# An antibody Fv against a Francisella tularensis LysR family regulator

The target was a LysR family transcriptional regulator from Francisella tularensis, possibly a single domain of the full protein. Its site comprised helical residues (I12, N13, Y14, A19, R22, E23, E61, Y64), a short stretch of strand (V55, P56) and loop residues (G15, N16 and the basic segment from T50 to K53).

MLYELKLFVAVINYGNLSAAGREFYLSPASISNKINALEEYYQTNLLRRTKRKIVPTKAGEKLYTTAI

The binder was an Fv with a heavy chain (HC) and a light chain (LC), each numbered sequentially rather than by an antibody convention.

Starting Fv: VH: EVQLQQSGPELVKPGASVKMSCKASGYTFTSFFMHWVKQKPGQGLEWIGYIVPLDGGTKYNEKFKGKATLTSDKSSSTAYMELSSLTSEDSAVYYCARLNHPSYWGQGTLVTVSA VL: DIVMTQSPATLSVTPGDRVSLSCRASQSLDLVVHWYRQKSHESPRLLIKYDDTLASGIPSRFSGSGSGSDFTLSINSVEPEDVGVYYCQNDDTDPYTFGSGTKLEIK

Predicted structure:
């Protein structure tokens, strides 16, 4: 899951899937699938979408702090 | 320990340019935006823009286009801001900041524009 | 541009008071408002992130609330060390504007 954790951090840092996709050379769909796998591994939602950004859930904040 | 170390104060004449630095340590420089913020004496915070160290991409507050130029050097983990055509309105403290959570701010670089 | 309007500009209080600082956004915002405190001669420090989440190392007397365009930072019992200027910030879209600030003073 190290690769998925790095992707998760990038999604939060950029606030959107397309920008993270540039760093990881992945489509938004591929990113979504990898984030879903991470959420399944941790058995919780880690991200949520606002009007213009993707932001972490409370659980996502804890994971983000640990991963960086 | 995350640190943002900014270059020292600058005393400059109107019409000149100044380039200041922000050296990052304690984290992966290319994984985070670097923001720049202006604060005139006794006044509030103005967002200038950010740079994406990974690829050099930038975003600017429209008020600062043509005034500020943001660059970075991945090999030295250093972000730079150049201010051009200085006037007394540019006299301020300038911060670099990693505005992710947790946030980290440099100590500020004082620029004084004086004839 | 999203304008962040803070009120009051200055708030003079007695230690132990409960205070609330207002921040109004020119557009509806959700989970993208952050609060900073700047003490005299220091860099700003993050207090509240994502509207209502207490930042690491910040005392529990601080809290954030709000939704839509109206956001509030609360201090449930002001201490002398809380003197400083408080800024809200829009993190929704560039420019990532700061509010004008509320200066908190002790009487």
């Amino acid at each position: 899951m190290l690769y998925e954790l790095k992707l998760f951090v990038a999604v939060i840092n950029y606030g959107n899937l397309s920008a993270a996709g540039r760093e990881f050379y992945l489509s938004p769909a591929s990113i979504s699938n990898k984030i879903n796998a991470l959420e399944e591994y941790y058995q919780t939602n880690l991200l949520r979408r606002t009007k213009r950004k993707i932001v972490p859930t409370k659980a996502g904040e804890k994971l983000y702090t640990t991963a960086i | 320990e995350v640190q943002l170390q900014q270059s020292g104060p600058e005393l400059v004449k109107p019409g000149a340019s100044v380039k200041m630095s922000c050296k990052a340590s304690g984290y992966t420089f290319t994984s985070f935006f670097m923001h720049w913020v202006k604060q005139k004496p006794g006044q509030g915070l103005e967002w200038i823009g950010y740079i994406v160290p990974l690829d050099g991409g930038t975003k600017y507050n429209e008020k600062f286009k043509g005034k500020a130029t943001l660059t970075s050097d991945k090999s030295s983990s250093t972000a730079y801001m150049e201010l051009s055509s200085l006037t007394s309105e540019d006299s301020a403290v300038y911060y670099c900041a990693r505005l992710n959570h947790p946030s980290y701010w440099g100590q500020g670089t004082l620029v004084t524009v004086s004839a | 541009d999203i304008v962040m309007t803070q009120s009051p500009a200055t708030l003079s209080v007695t230690p132990g008071d409960r205070v609330s600082l207002s921040c109004r956004a020119s557009q509806s915002l959700d989970l993208v408002v952050h609060w900073y405190r700047q003490k005299s001669h220091e860099s700003p420090r993050l207090l509240i992130k994502y509207d209502d989440t207490l930042a690491s190392g910040i005392p529990s007397r601080f809290s954030g609330s709000g939704s839509g365009s109206d956001f509030t930072l609360s201090i449930n019992s002001v201490e002398p060390e809380d003197v400083g200027v408080y800024y809200c910030q829009n993190d929704d879209t560039d420019p990532y504007t700061f509010g004008s600030g509320t200066k908190l003073e002790i009487k």

All structures and outcomes below were computed, and none was measured experimentally. Each design was built from and compared with the reference, the best design up to that point.

## CDR-L2, CDR-L3 and CDR-H1

Design 1, LC D52E/D92Q, ranked worse than the starting Fv. LC D52 in CDR-L2 had formed a salt bridge with target K58, and LC D92 in CDR-L3 another with target R52. The variant could not be placed reliably on the target. Removing the charge at LC 92 was a plausible cause, although the substitutions were not separated.

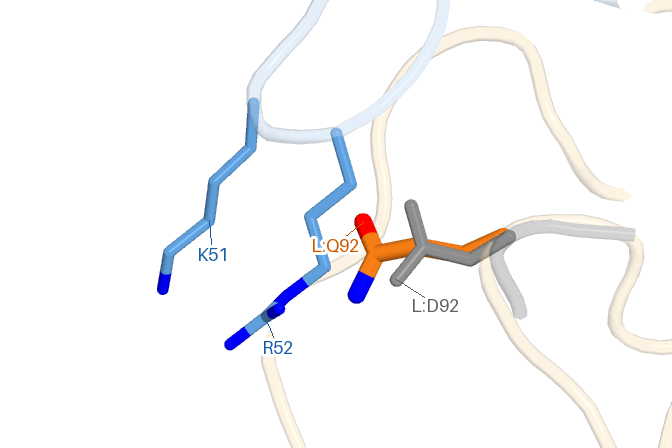
LC D92Q beside target K51 and R52, with the old side chain gray, the new one orange and target residues blue, as in all close-ups. Here and below, any dashes link polar atoms that lie close in one sampled model; the discussion ignores those that don't recur across predictions.

HC S31R in CDR-H1 (design 2) was predicted to impair binding. The serine had made a backbone hydrogen bond to target N13, and with arginine the binding mode became uncertain. A long, charged side chain may have been hard to accommodate so near the helix.

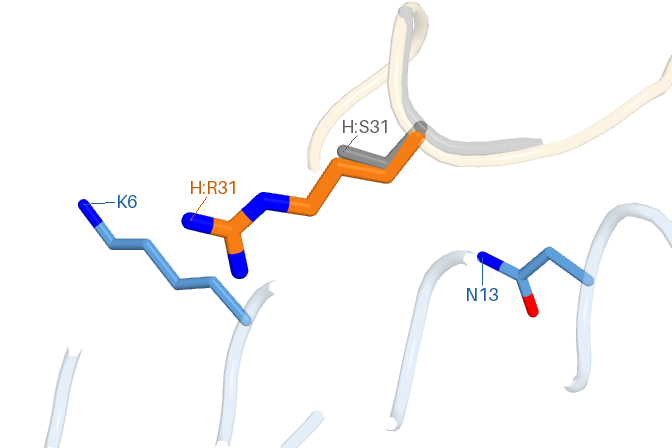
HC S31R with target K6 and N13.

Design 3, LC Y96F in CDR-L3, was a poorer predicted binder. The tyrosine had only grazed target K53, yet removing its hydroxyl left no dependable model of the complex. That marginal contact did not explain the loss.

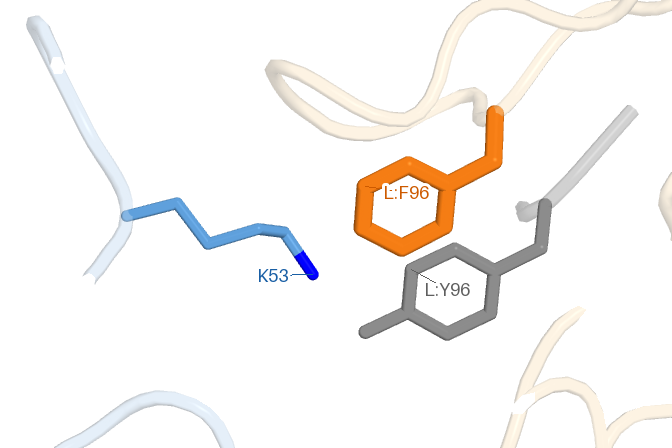
LC Y96F with target K53.

## Loops facing the target helices and strand

With HC S31L/L54H and LC Y50H (design 4), the modelled interaction got weaker. Besides the serine's bond to target N13, the reference had HC L54 (CDR-H2) against target E23 and LC Y50 (CDR-L2) across target V55, P56 and E61. No reliable pose emerged. Histidines would offer less nonpolar surface for this packing, but no single substitution could be blamed.

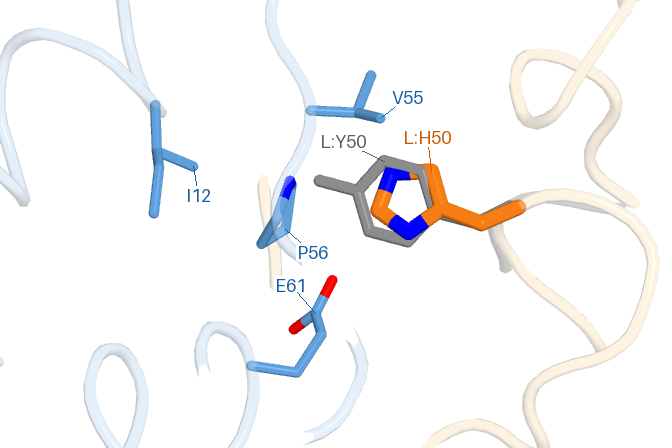
LC Y50H with target I12, V55, P56 and E61.

Design 5 combined HC N100P with LC D91E/Y96L and ranked worse. LC D91 in CDR-L3 had held target K53 by a salt bridge and a backbone hydrogen bond. HC N100 in CDR-H3 had lightly touched target N13 and Y64, as LC Y96 had target K53. The variant's placement was uncertain, and proline's backbone constraint was only one possible reason.

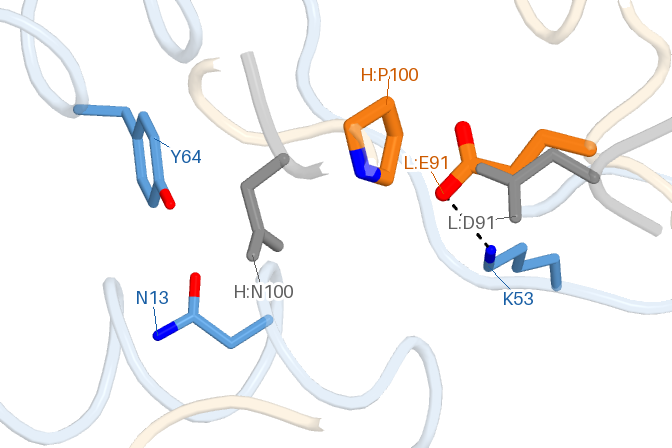
LC D91E and HC N100P with target N13, K53 and Y64.

HC S31N/F33N/L54A (design 6) was expected to reduce affinity. The original residues had met target N13, Y14 and E23, respectively, and the variant gave no trustworthy pose. Replacing the CDR-H1 phenylalanine and shortening the leucine probably removed useful packing surface.

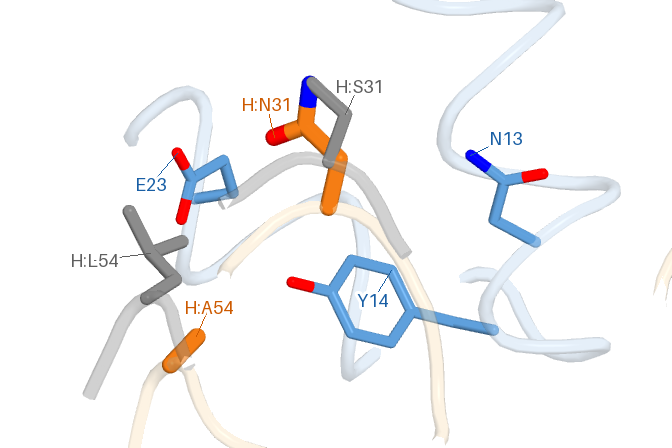
HC S31N and L54A with target N13, Y14 and E23.

## CDR-H2 and CDR-H1

Design 7, HC G57P in CDR-H2, ranked better and became the reference. The glycine had made no persistent target contact, and the proline only brushed target R22. However, HC L54 now packed against target R22, and LC Y96 against target K53. Proline may have stiffened the loop in a suitable shape.

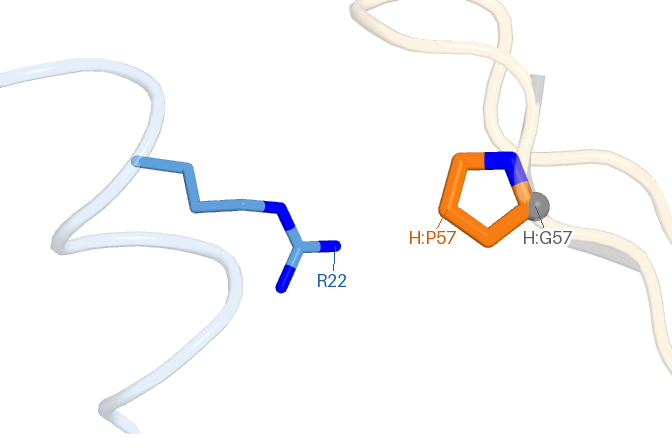
HC G57P with target R22, the old binder superimposed on the new pose.

HC S31D/F32L (design 8) was a far poorer predicted binder. In the new reference, HC S31 hydrogen-bonded to target E23 and its CDR-H1 neighbor F32 rested on target N13. The variant could not be positioned with confidence. An aspartate beside the glutamate may have been repelled, and losing the aromatic ring could also have contributed.

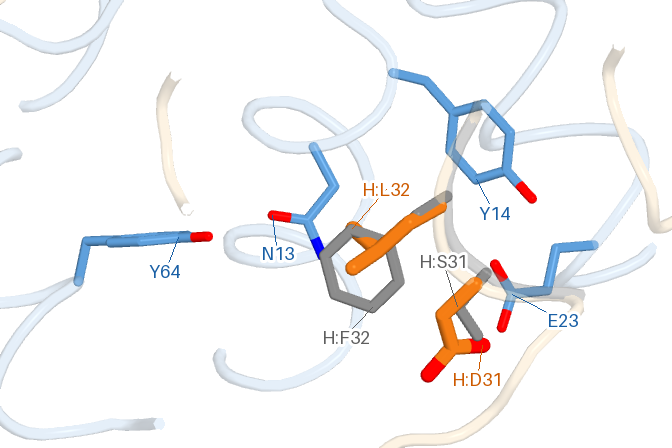
HC S31D/F32L with target N13, Y14, E23 and Y64, the variant superimposed on the earlier design's pose.

## CDR-L3 at the basic loop

Design 9, LC D91F, was predicted to improve binding greatly and was carried forward. Phenylalanine kept the backbone hydrogen bond to target K53 but gave up the salt bridge. HC F33 gained packing against target N16 and A19, and HC N100 bonded to the backbone of target Y14. Meanwhile, HC S31 lost its bond to target E23, LC Y50 its contact with target E61, and LC D52 its salt bridge to target K58. These scattered changes suggested that the ring helped reseat the whole Fv.

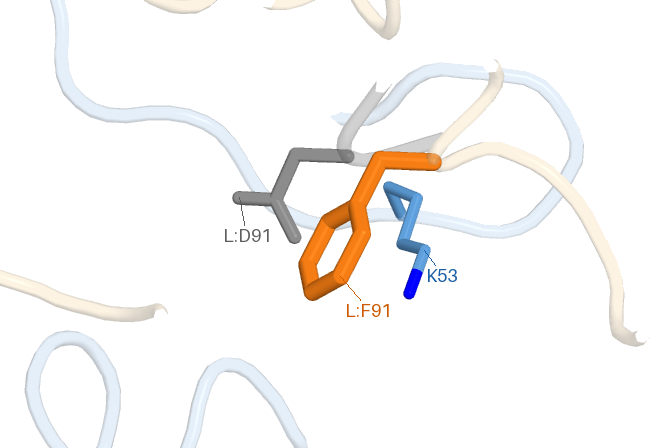
LC D91F with target K53.

The modelled interaction weakened with LC D92S (design 10). The aspartate's salt bridge to target R52 gave way to faint contacts with target R52 and K53, and LC F91 lost its backbone hydrogen bond. Unlike its neighbor, LC 92 appeared to need its charge.

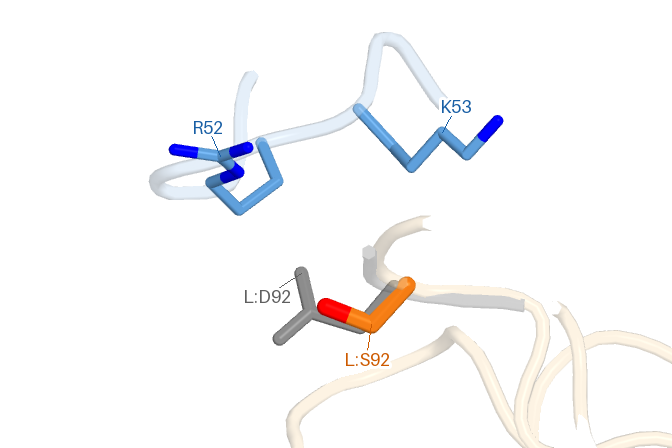
LC D92S with target R52 and K53.

## CDR-H2, CDR-L2 and CDR-H1

HC L54F with LC D51S (design 11) was expected to enhance affinity, and both were retained. The leucine had packed against target R22 and E23, whereas phenylalanine engaged only E23. LC 51 in CDR-L2 had no lasting target contact in either form. LC D30 exchanged a salt bridge to target R48 for packing on target T50 and a hydrogen bond to the target K51 backbone. LC F91 settled against target K53, while LC L31 left target R48 and T50. The gain may have come from this rearrangement and could not be assigned to either substitution.

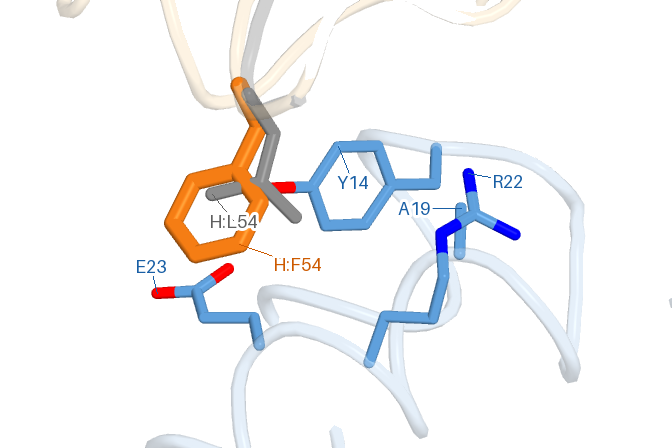
HC L54F with target Y14, A19, R22 and E23.

Design 12, HC S31L alone, ranked far worse. The serine had only skimmed target N13 and Y14, whereas leucine packed against target V9 and made a backbone hydrogen bond to target N13. The pose shifted, adding contacts from HC V52, HC N100 and LC Y50. However, HC T30 lost its backbone bond to target Y14, and HC F33 lost target N16 and A19. The larger side chain apparently displaced CDR-H1 from a more favorable position.

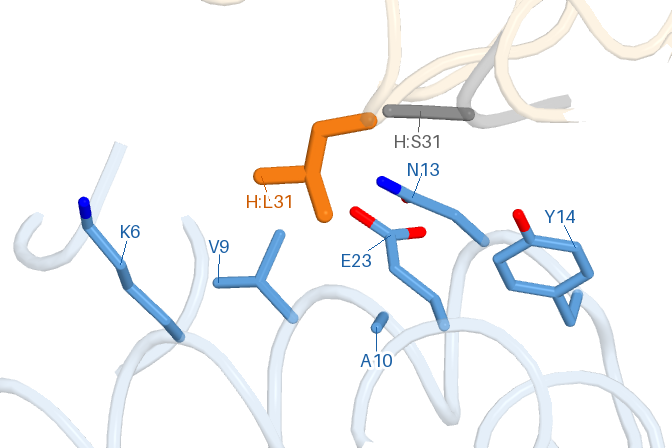
HC S31L with target K6, V9, A10, N13, Y14 and E23.

## Residues around target R52 and R22

LC D52S/D92S/T93D (design 13) was predicted to impair binding. LC 52 had no stable target contact before or after. The salt bridge to target R52 passed from LC 92 to LC D93, which kept the threonine's packing on that arginine, and LC V32 gained contact with target T50. As in design 10, LC S92 barely reached the basic loop, suggesting that a neighboring acid could not stand in for D92.

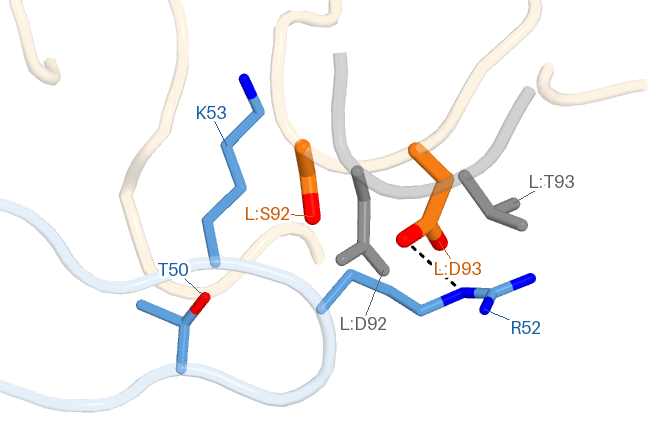
LC D92S/T93D with target T50, R52 and K53.

The modelled interaction became much weaker with HC D55Q/N100L (design 14). HC D55 in CDR-H2 had packed against and formed a salt bridge with target R22, and HC N100 had bonded to the target Y14 backbone. No reliable pose remained. Glutamine lacks the charge and leucine the polar side chain, so either loss could have mattered.

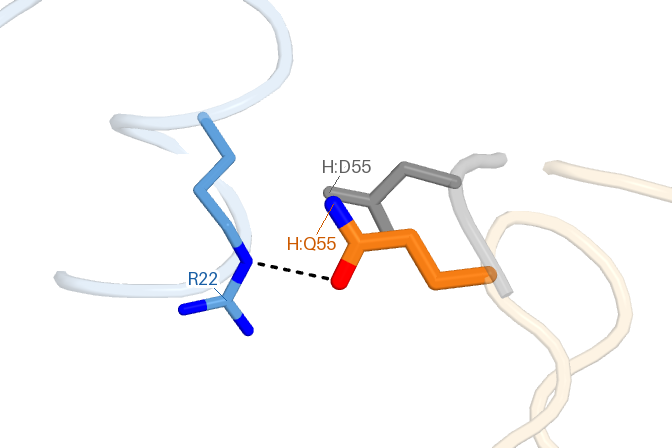
HC D55Q with target R22.

## CDR-H3, CDR-L1 and CDR-L2

Design 15, HC P102D with LC L29D/D52S, was a better predicted binder and replaced the reference. In CDR-L1, LC L29 had made no regular target contact. The aspartate packed against target K51, formed salt bridges with target K51 and R52, and made a backbone hydrogen bond to the latter. LC D92 gained packing on target R52, while LC F91 and Y96 lost theirs on target K53. Neither HC 102 (CDR-H3) nor LC 52 steadily touched the target, before or after.

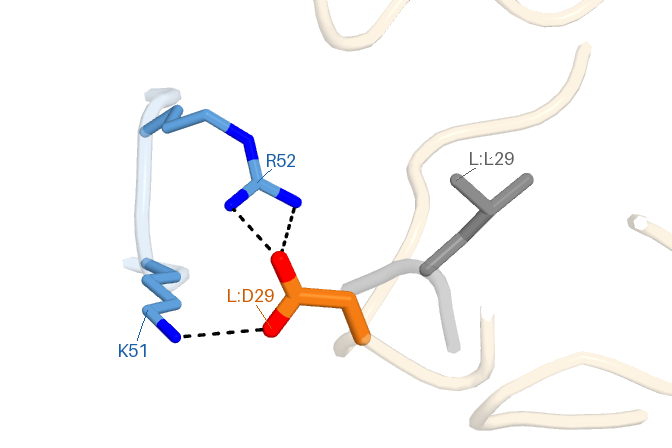
LC L29D with target K51 and R52.

The reversion LC D29L (design 16) ranked about the same, so the reference kept its aspartate. All the target contacts of LC 29 disappeared, and LC Y96 regained target K53. Although acid suited the basic loop chemically, those salt bridges seemed to add little overall. The previous gain may instead have involved HC P102D or LC D52S, in ways the contacts did not explain.

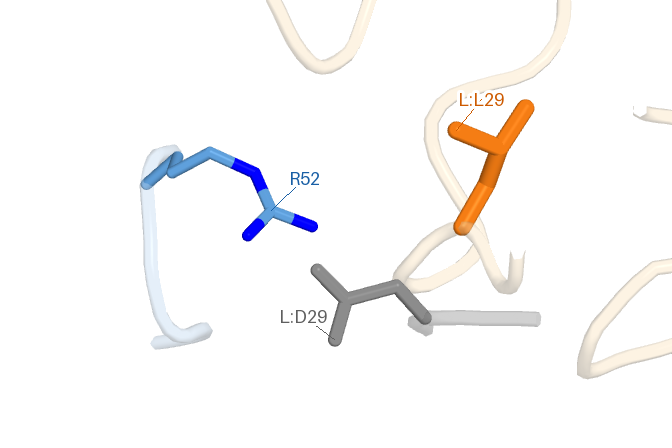
LC D29L with target R52, the old binder superimposed on the new pose.

## The complex and the target's preferences

Design 15 was the best overall, ranking far better than the starting Fv with a confidently predicted interface. It carried HC L54F/G57P/P102D and LC L29D/D51S/D52S/D91F.

Final Fv: VH: EVQLQQSGPELVKPGASVKMSCKASGYTFTSFFMHWVKQKPGQGLEWIGYIVPFDGPTKYNEKFKGKATLTSDKSSSTAYMELSSLTSEDSAVYYCARLNHDSYWGQGTLVTVSA VL: DIVMTQSPATLSVTPGDRVSLSCRASQSDDLVVHWYRQKSHESPRLLIKYSSTLASGIPSRFSGSGSGSDFTLSINSVEPEDVGVYYCQNFDTDPYTFGSGTKLEIK

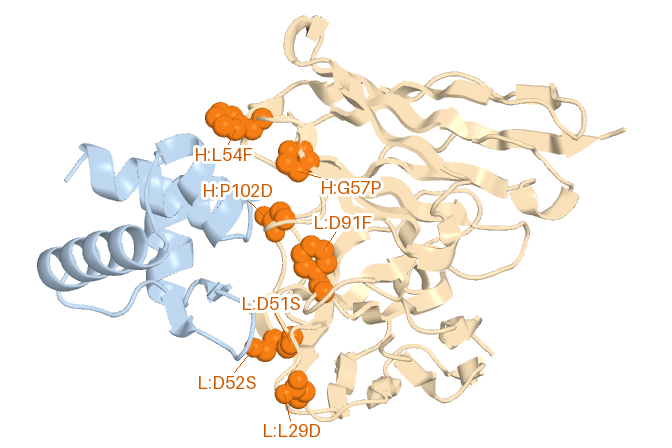
The final complex, with the target pale blue, the binder pale orange and side chains differing from the start as orange spheres.

The predictions favored acids at LC 92 and, less directly tested, HC 55, opposite target R52 and R22. They favored phenylalanine over aspartate at LC 91, proline at HC 57, and a small serine at HC 31. Aromatic residues supplied much of the packing: HC F32 on target N13, HC F33 on target Y14, N16 and A19, HC F54 on target E23, and LC Y50 on target V55 and P56. HC H101 lay against target I12, E61 and Y64, and LC K49 paired with target E61, although neither was varied.

The predictions disfavored enlarging HC 31, neutralizing LC 92 or moving its charge, and replacing LC Y96. Both designs that replaced HC N100 also fared worse, though each had other substitutions. Salt bridges alone were an unreliable guide, since the one at LC 91 was lost in a large predicted gain and those at LC 29 proved dispensable in the model.